# Fitting a minibinder to a cupin

The surface this minibinder covers, on a cupin from Gammaproteobacteria, runs from a short helix and its neighboring loops across several strands, mixing aromatic side chains with acidic ones. The binder has 69 residues in three helices. All structures and outcomes here come from prediction, and real binding may differ.

Target: MTSRHFSESAVVFKPDMACDVVPLTPELYQHLDERYDQFHRHALIALHNFTADWSTWEIHPHGDEMVFLVSGEIEFLLNTADGVETVLLNSSGSYVIVPKNTWHTARVKHAASCLFMTPGEGTLNADSPAG

Starting binder: MTKRELLEELMKELRAFMKRNPGDEEVRRRARFMMWMLQRAVHAGDFVEGMTKEELERLVEQILERFKR

Co-folded model of the target and the binder:
């Protein structure tokens, strides 16, 4: 058993709570949905480094997403029934839970490194939260 | 064309593809999943940073060919 780094691999949590380590390769991105049952009851765990605002909004209809700040600063905008709520992460170790069926996006002034635990089934992207 | 611009054009093509295929749920589901993965690559750029522009161009072609089948 050896240590691993999220710059080289992601992790898929399967419905039975077993994990797969998946190398980050272009071919993986093409076939991940087929390999993991369209992410029905699966979660993808991956580290992402941002240097710019997200260009679209995202929604996960079948589960909550956790976003954990490793370093830097990032502002999440969550489209809720009470309006768009802003959640600033600027302290390493801070995190936010994005509830299922919540359109969200992010603003990044300089840089942020975040670990995501994402319930991938049915994920949609759109230019606005009208969906 | 930059690597980010190539990925954004691919996402635009996938959105157009889904609009042209409103009744094919399997095709639309595959396109939505691919768009999710690409969105992460556009925003984060993690594995794209290690690719040459030529390697990314080949990946874009491979992805588009999947949806033509």
């Amino acid at each position: 058993m050896t240590s691993r780094h999220f710059s080289e691999s992601a992790v898929v949590f399967k419905p039975d709570m077993a994990c797969d380590v998946v190398p980050l390769t272009p071919e993986l991105y093409q076939h991940l949905d087929e390999r993991y049952d369209q992410f029905h009851r699966h979660a993808l765990i991956a580290l992402h480094n941002f240097t710019a605002d997200w260009s679209t909004w995202e929604i996960h209809p079948h589960g909550d997403e956790m976003v954990f700040l490793v370093s830097g600063e990032i502002e999440f905008l969550l489209n809720t029934a009470d309006g768009v709520e802003t959640v600033l992460l600027n302290s390493s170790g801070s995190y936010v839970i994005v509830p299922k069926n919540t359109w969200h996006t992010a603003r990044v002034k300089h840089a942020a490194s975040c670990l995501f635990m994402t319930p991938g089934e049915g994920t949609l992207n759109a230019d606005s939260p009208a969906g | 064309m930059t690597k980010r611009e190539l990925l954004e054009e691919l996402m635009k093509e996938l959105r157009a593809f889904m609009k042209r295929n409103p009744g094919d749920e399997e095709v639309r589901r595959r396109a939505r999943f691919m768009m999710w993965m690409l969105q992460r690559a556009v925003h984060a750029g993690d594995f794209v940073e290690g690719m040459t522009k030529e390697e990314l161009e080949r990946l874009v072609e491979q992805i588009l060919e999947r949806f033509k089948r």

Edits always name binder residues. Each mutant is made from, and compared with, the baseline, the best design so far.

## Helix 2 and the target's strands

Problem: Binder W36 lies against target L44, E58, H60, T118, G120 and T123, and Q39 contacts target T56 and N125. R40 hydrogen-bonds to target H48 and T118 and forms salt bridges with E58 and E65. What does W36Q+Q39Y+R40Q do?

Solution: The mutant is predicted to bind worse and cannot be placed reliably. Losing a broad ring and a paired charge probably matters, though the edits cannot be separated.

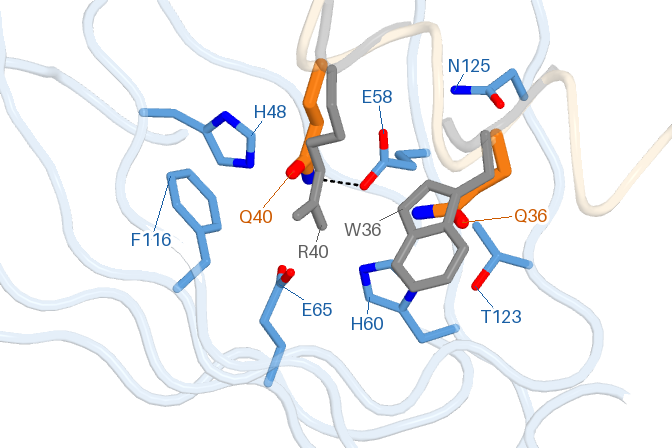
W36Q and R40Q near target H48, E58, H60 and E65, with old side chains gray, new ones orange and target residues blue. Here and below, any dashes link polar atoms that lie close in one sampled model; a bond that most other predictions lack is treated as absent in the text.

Problem: Binder M37 touches target Y29, H43 meets target F50, W54 and the S55 backbone, and D46 hydrogen-bonds to target H48. How does M37L+H43D+D46M fare?

Solution: It is predicted to bind better and becomes the baseline. L37 reaches target L32 as well as Y29, D43 gives up F50 but adds a hydrogen bond to S55, and M46 rests against H48. Extra nonpolar contact and a well-placed acceptor may both contribute.

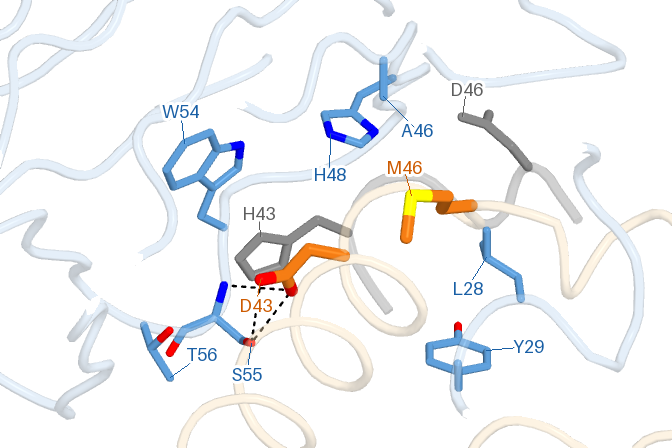
H43D and D46M beside target H48, W54 and S55.

Problem: Binder W36 covers target L44, T118, G120 and T123, while L38 touches target Y29 and E55 target P26. What follows from W36T+L38G+E55R?

Solution: These edits are predicted to impair binding severely, leaving the pose uncertain. Threonine offers much less surface than tryptophan, and glycine may loosen the helix.

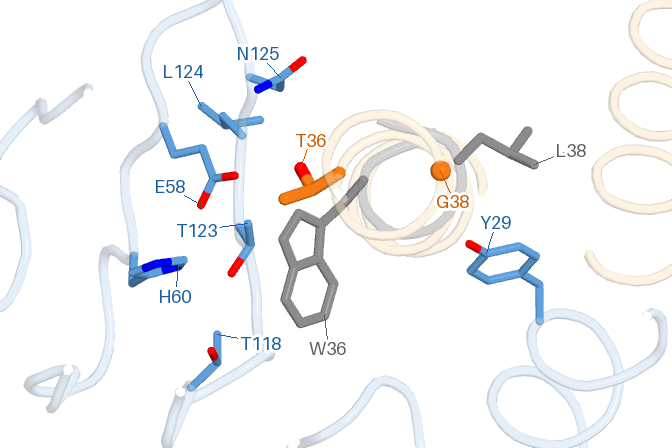
W36T and L38G with target Y29, T118 and T123.

Problem: Binder D43 touches target W54 and hydrogen-bonds to S55, and W36 sits as before. What about W36T+D43E?

Solution: Binding is predicted to be far worse, with no dependable placement. W36T is shared with the previous mutant, making the lost ring a suspect, although the longer glutamate may also fit poorly.

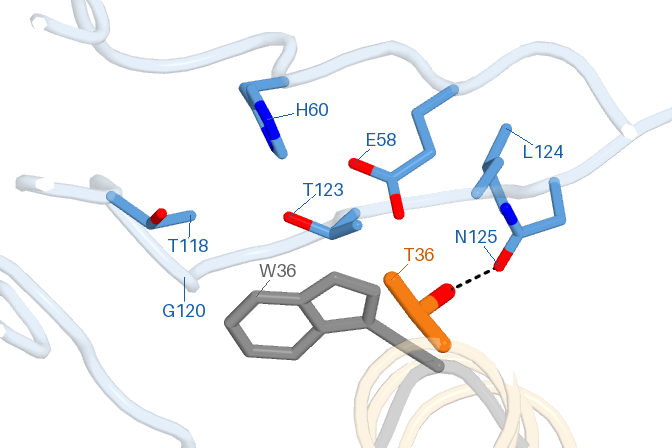
W36T near target T118, G120 and T123.

Problem: Binder L37 contacts target Y29 and L32, R40 pairs with target E58 and E65, and R66 with target D33 and E34. How does L37A+R40Y+R66H compare?

Solution: It is predicted to bind far more weakly, and its position is unresolved. Removing arginines from acidic patches while shrinking a hydrophobic contact plausibly explains this.

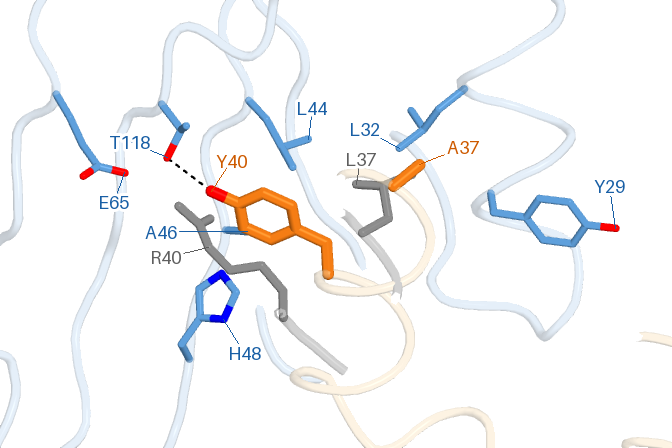
R40Y and L37A among target Y29, L32, H48 and E65.

## The edges of helix 2 and the following loop

Problem: Binder E26 has no lasting target contact, and R32 leans on target L124. What does E26R+R32E do?

Solution: The pair is predicted to improve binding and is carried forward. R26 finds no regular partner and E32 still touches target L124, so the contacts do not explain the gain.

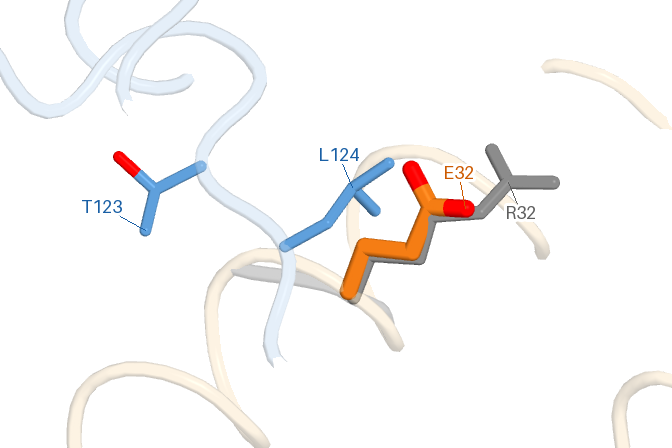
R32E beside target T123 and L124.

Problem: Binder A44 sits against target H48 and F50, while E49 has no consistent partner. What is expected of A44V+E49R?

Solution: The mutant is predicted to bind much worse. V44 keeps the same neighbors and R49 gains none. Valine's branching may suit this helical site poorly, but the charge reversal could also be responsible.

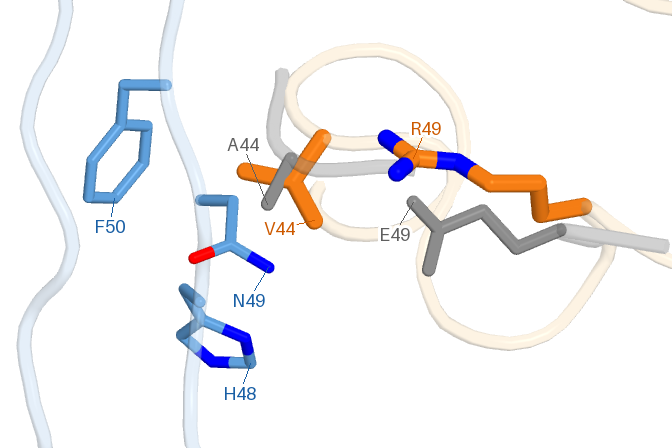
A44V and E49R near target H48, N49 and F50.

Problem: Binder L38 touches target Y29, M51 touches target P26, and G45 makes no regular contact. How does L38F+G45P+M51H fare?

Solution: It is predicted to bind more weakly. F38 and H51 keep those partners, P45 grazes target N49, and binder F47 loses target L28. Proline may constrain the loop, and histidine may suit target P26 less than methionine does.

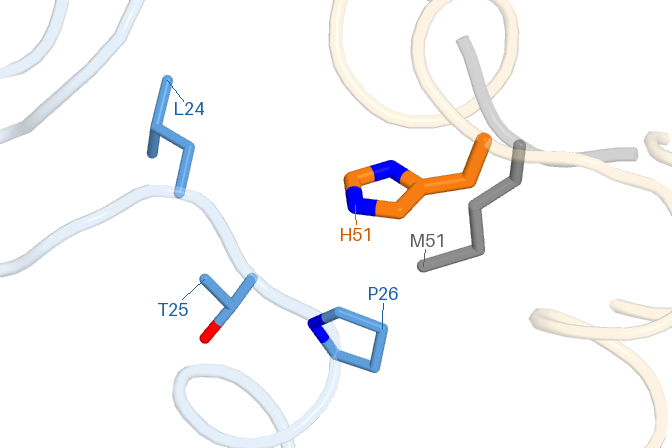
M51H beside target L24, T25 and P26.

## Across the target's helix and nearby loops

Problem: Binder M34 lies against target Y29 and D33, and M51 against target P26. What happens with M34L+M51H?

Solution: The combination is predicted to impair binding. Both positions retain their partners, but binder R40 loses its hydrogen bond to target H48, perhaps reflecting a small shift in seating.

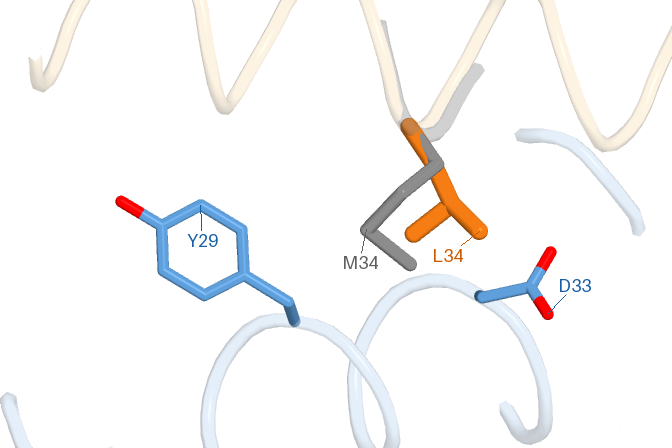
M34L with target Y29 and D33.

Problem: Binder Q39 touches target N125, and M34 again meets target Y29 and D33. What does M34L+Q39Y do?

Solution: Predicted binding is about the same, so the baseline stays. Y39 adds target T56, while L34, L38 and L59 lose contacts in the target's helix. Gains and losses may cancel.

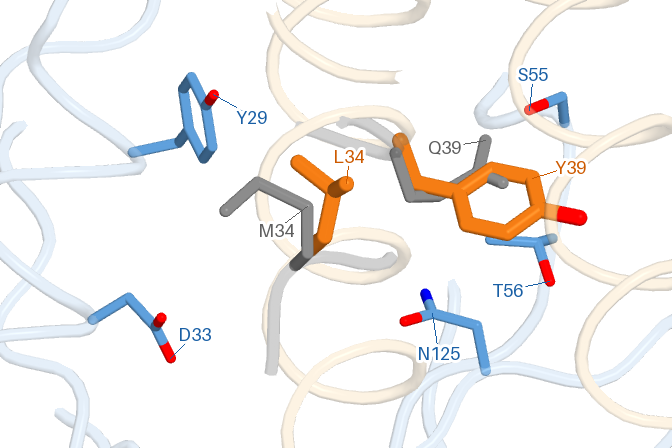
Q39Y and M34L with target Y29, D33, T56 and N125.

Problem: Binder R29 only brushes target Q38, and M51 rests on target P26. How does R29G+M51H compare?

Solution: It is predicted to bind far worse and has no trustworthy pose. Glycine may destabilize helix 2. M51H also recurs in weaker mutants, though never alone.

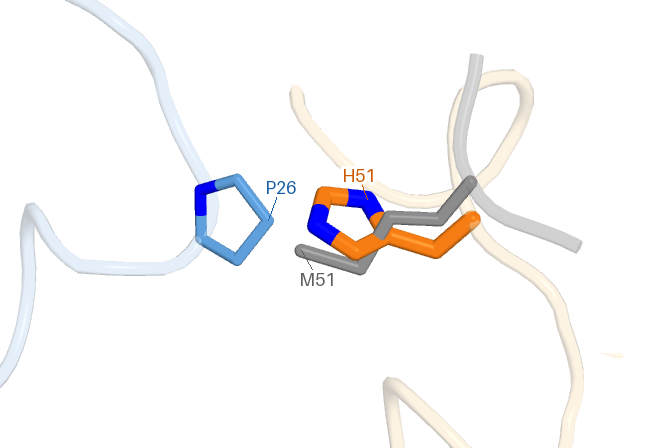
M51H near target P26, with the mutant laid onto the baseline's pose.

Problem: Binder L37 contacts target Y29 and L32, and R40 bonds with target H48, T118, E58 and E65. What follows from L37Y+R40Q?

Solution: The mutant is predicted to bind much more weakly. Y37 adds target L28, but binder L38 and F47 lose target Y29. Q40 merely touches target H48, without salt bridges or hydrogen bonds, which is probably the main cost.

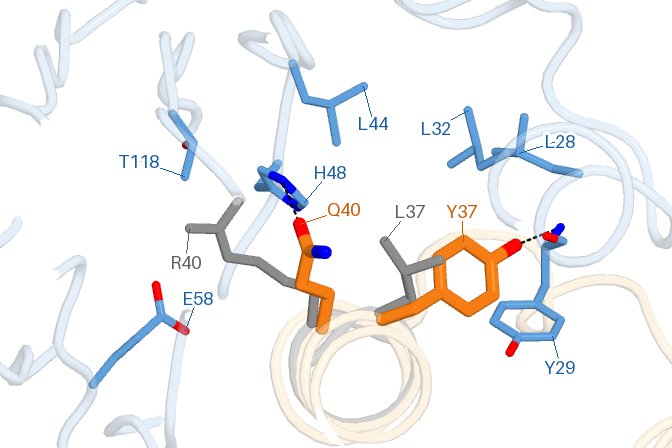
R40Q and L37Y among target L28, Y29, H48 and E58.

Problem: Binder R29 and A41 lightly touch target Q38 and Y29, respectively. What about R29L+A41G?

Solution: Binding is predicted to be worse. Both light contacts persist, and binder R40 fits less closely against target T118. The contacts explain little, but glycine may again weaken the helix.

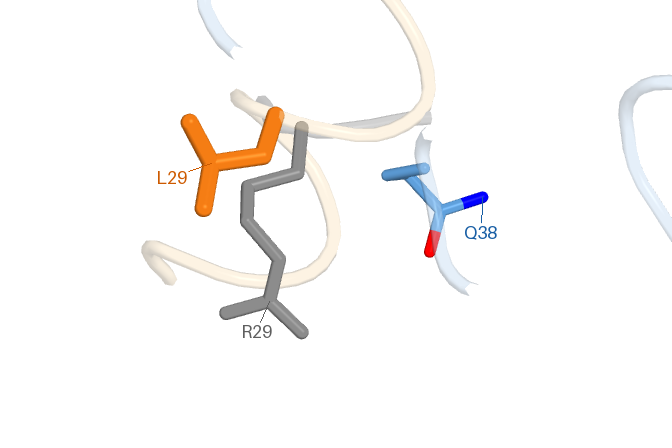
R29L beside target Q38.

Problem: Neither binder G50 nor E55 holds a regular target contact in this baseline. What does G50K+E55Q do?

Solution: This mutant is predicted to bind more tightly and becomes the baseline. K50 hydrogen-bonds to the target S7 backbone, and Q55 grazes target P26. The binder's M46 backbone gains a hydrogen bond to target Y29, while F47 loses target L28 and Y29. The new bonds may secure the loop.

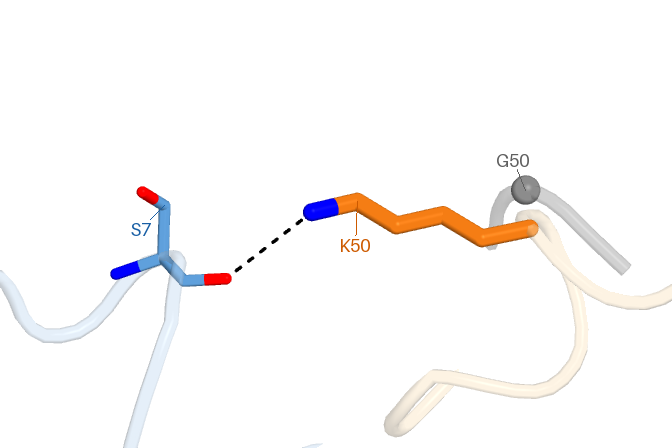
G50K near target S7.

## The strand face and the rim around it

Problem: Binder W36 still covers target L44, T118, G120 and T123, and R40 still pairs with target E58 and E65. How does W36T+R40N fare?

Solution: It is predicted to impair binding greatly, and no reliable complex emerges. These short, neutral side chains probably can neither fill the space nor complement the glutamates.

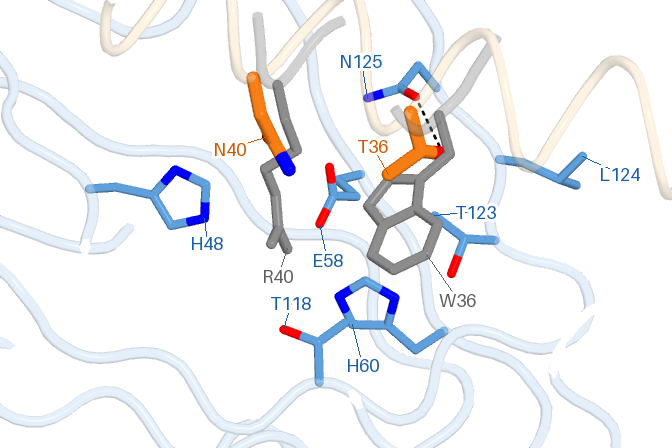
W36T and R40N near target H48, E58, T118 and T123.

Problem: Binder M34 now touches target D33, and L59 touches target Y29. What is expected of M34L+L59M?

Solution: Despite the conservative edits, it is predicted to bind far worse. Both keep their partners, while binder M46 trades target L28 for H48. The contacts do not account for so large a drop.

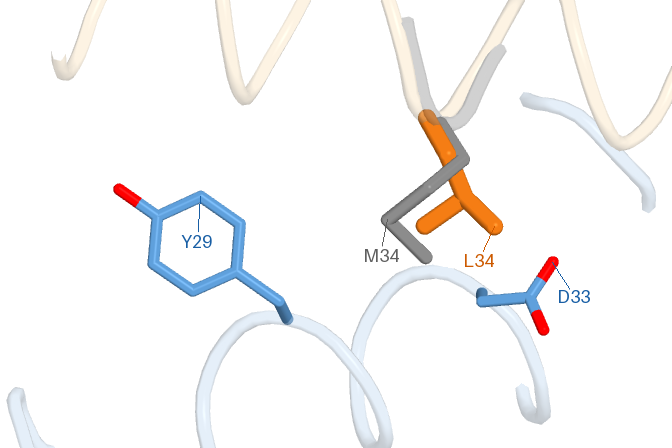
M34L beside target Y29 and D33.

Problem: Binder G45 skims target Y29, and F47 lies along target L24, T25 and P26. What happens with G45S+F47I?

Solution: The mutant is predicted to bind more weakly. I47 adds target L28 and Y29, and S45 brushes N49. However, binder M46 loses target L28 and its backbone bond to Y29, and R40 loses its hydrogen bond to target T118. The loop may gain contact at the expense of its neighbors.

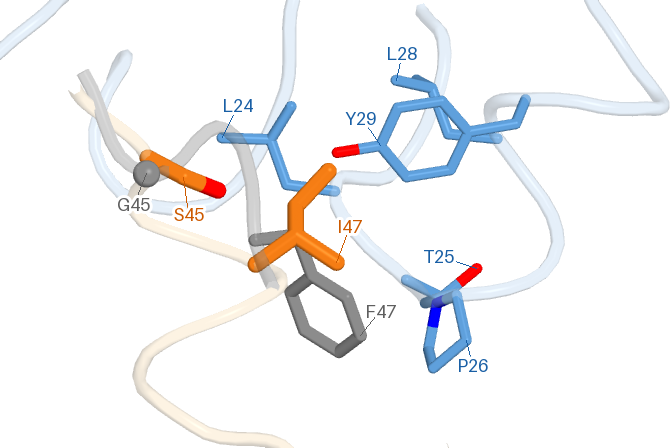
F47I and G45S with target L24, P26, L28 and Y29.

Problem: Binder A44 meets target H48 and F50, and R66 forms salt bridges with target D33 and E34. How does A44M+R66Q compare?

Solution: It is predicted to bind worse. M44 extends to target W54, but Q66 keeps only target Q30. The lost salt bridges may outweigh the added contact, or methionine may crowd the site.

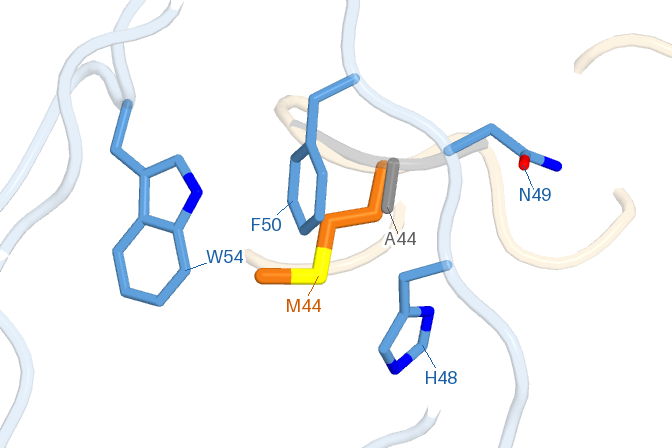
A44M among target H48, F50 and W54.

## What the target asks of a binder

The best design carries E26R+R32E+M37L+H43D+D46M+G50K+E55Q and is predicted to bind far better than the start.

Final binder: MTKRELLEELMKELRAFMKRNPGDERVRRRAEFMMWLLQRAVDAGMFVEKMTKEQLERLVEQILERFKR

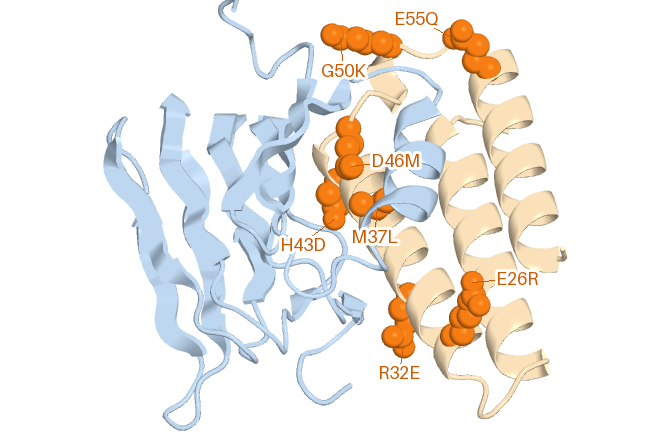
The final complex, with the target pale blue, the binder pale orange and side chains that differ from the start as orange spheres.

No edit was tested alone, so each preference is an inference. The predictions favor a large aromatic at binder position 36, over target L44 and T118, and arginine at 40, facing target E58 and E65. They also favor leucine at 37 against target Y29 and L32, aspartate at 43 bonding to target S55, alanine at 44, and arginine at 66 beside target D33 and E34.

In the binder's loop, they favor nonpolar M46, F47 and M51 along target residues L24 to Y29, with K50 reaching the target S7 backbone. They disfavor shrinking W36, neutralizing R40 or R66, putting glycine into helix 2, and replacing G45 or M51 as tried here. Extra contact at one position is not enough if the binder gives up hydrogen bonds or salt bridges elsewhere.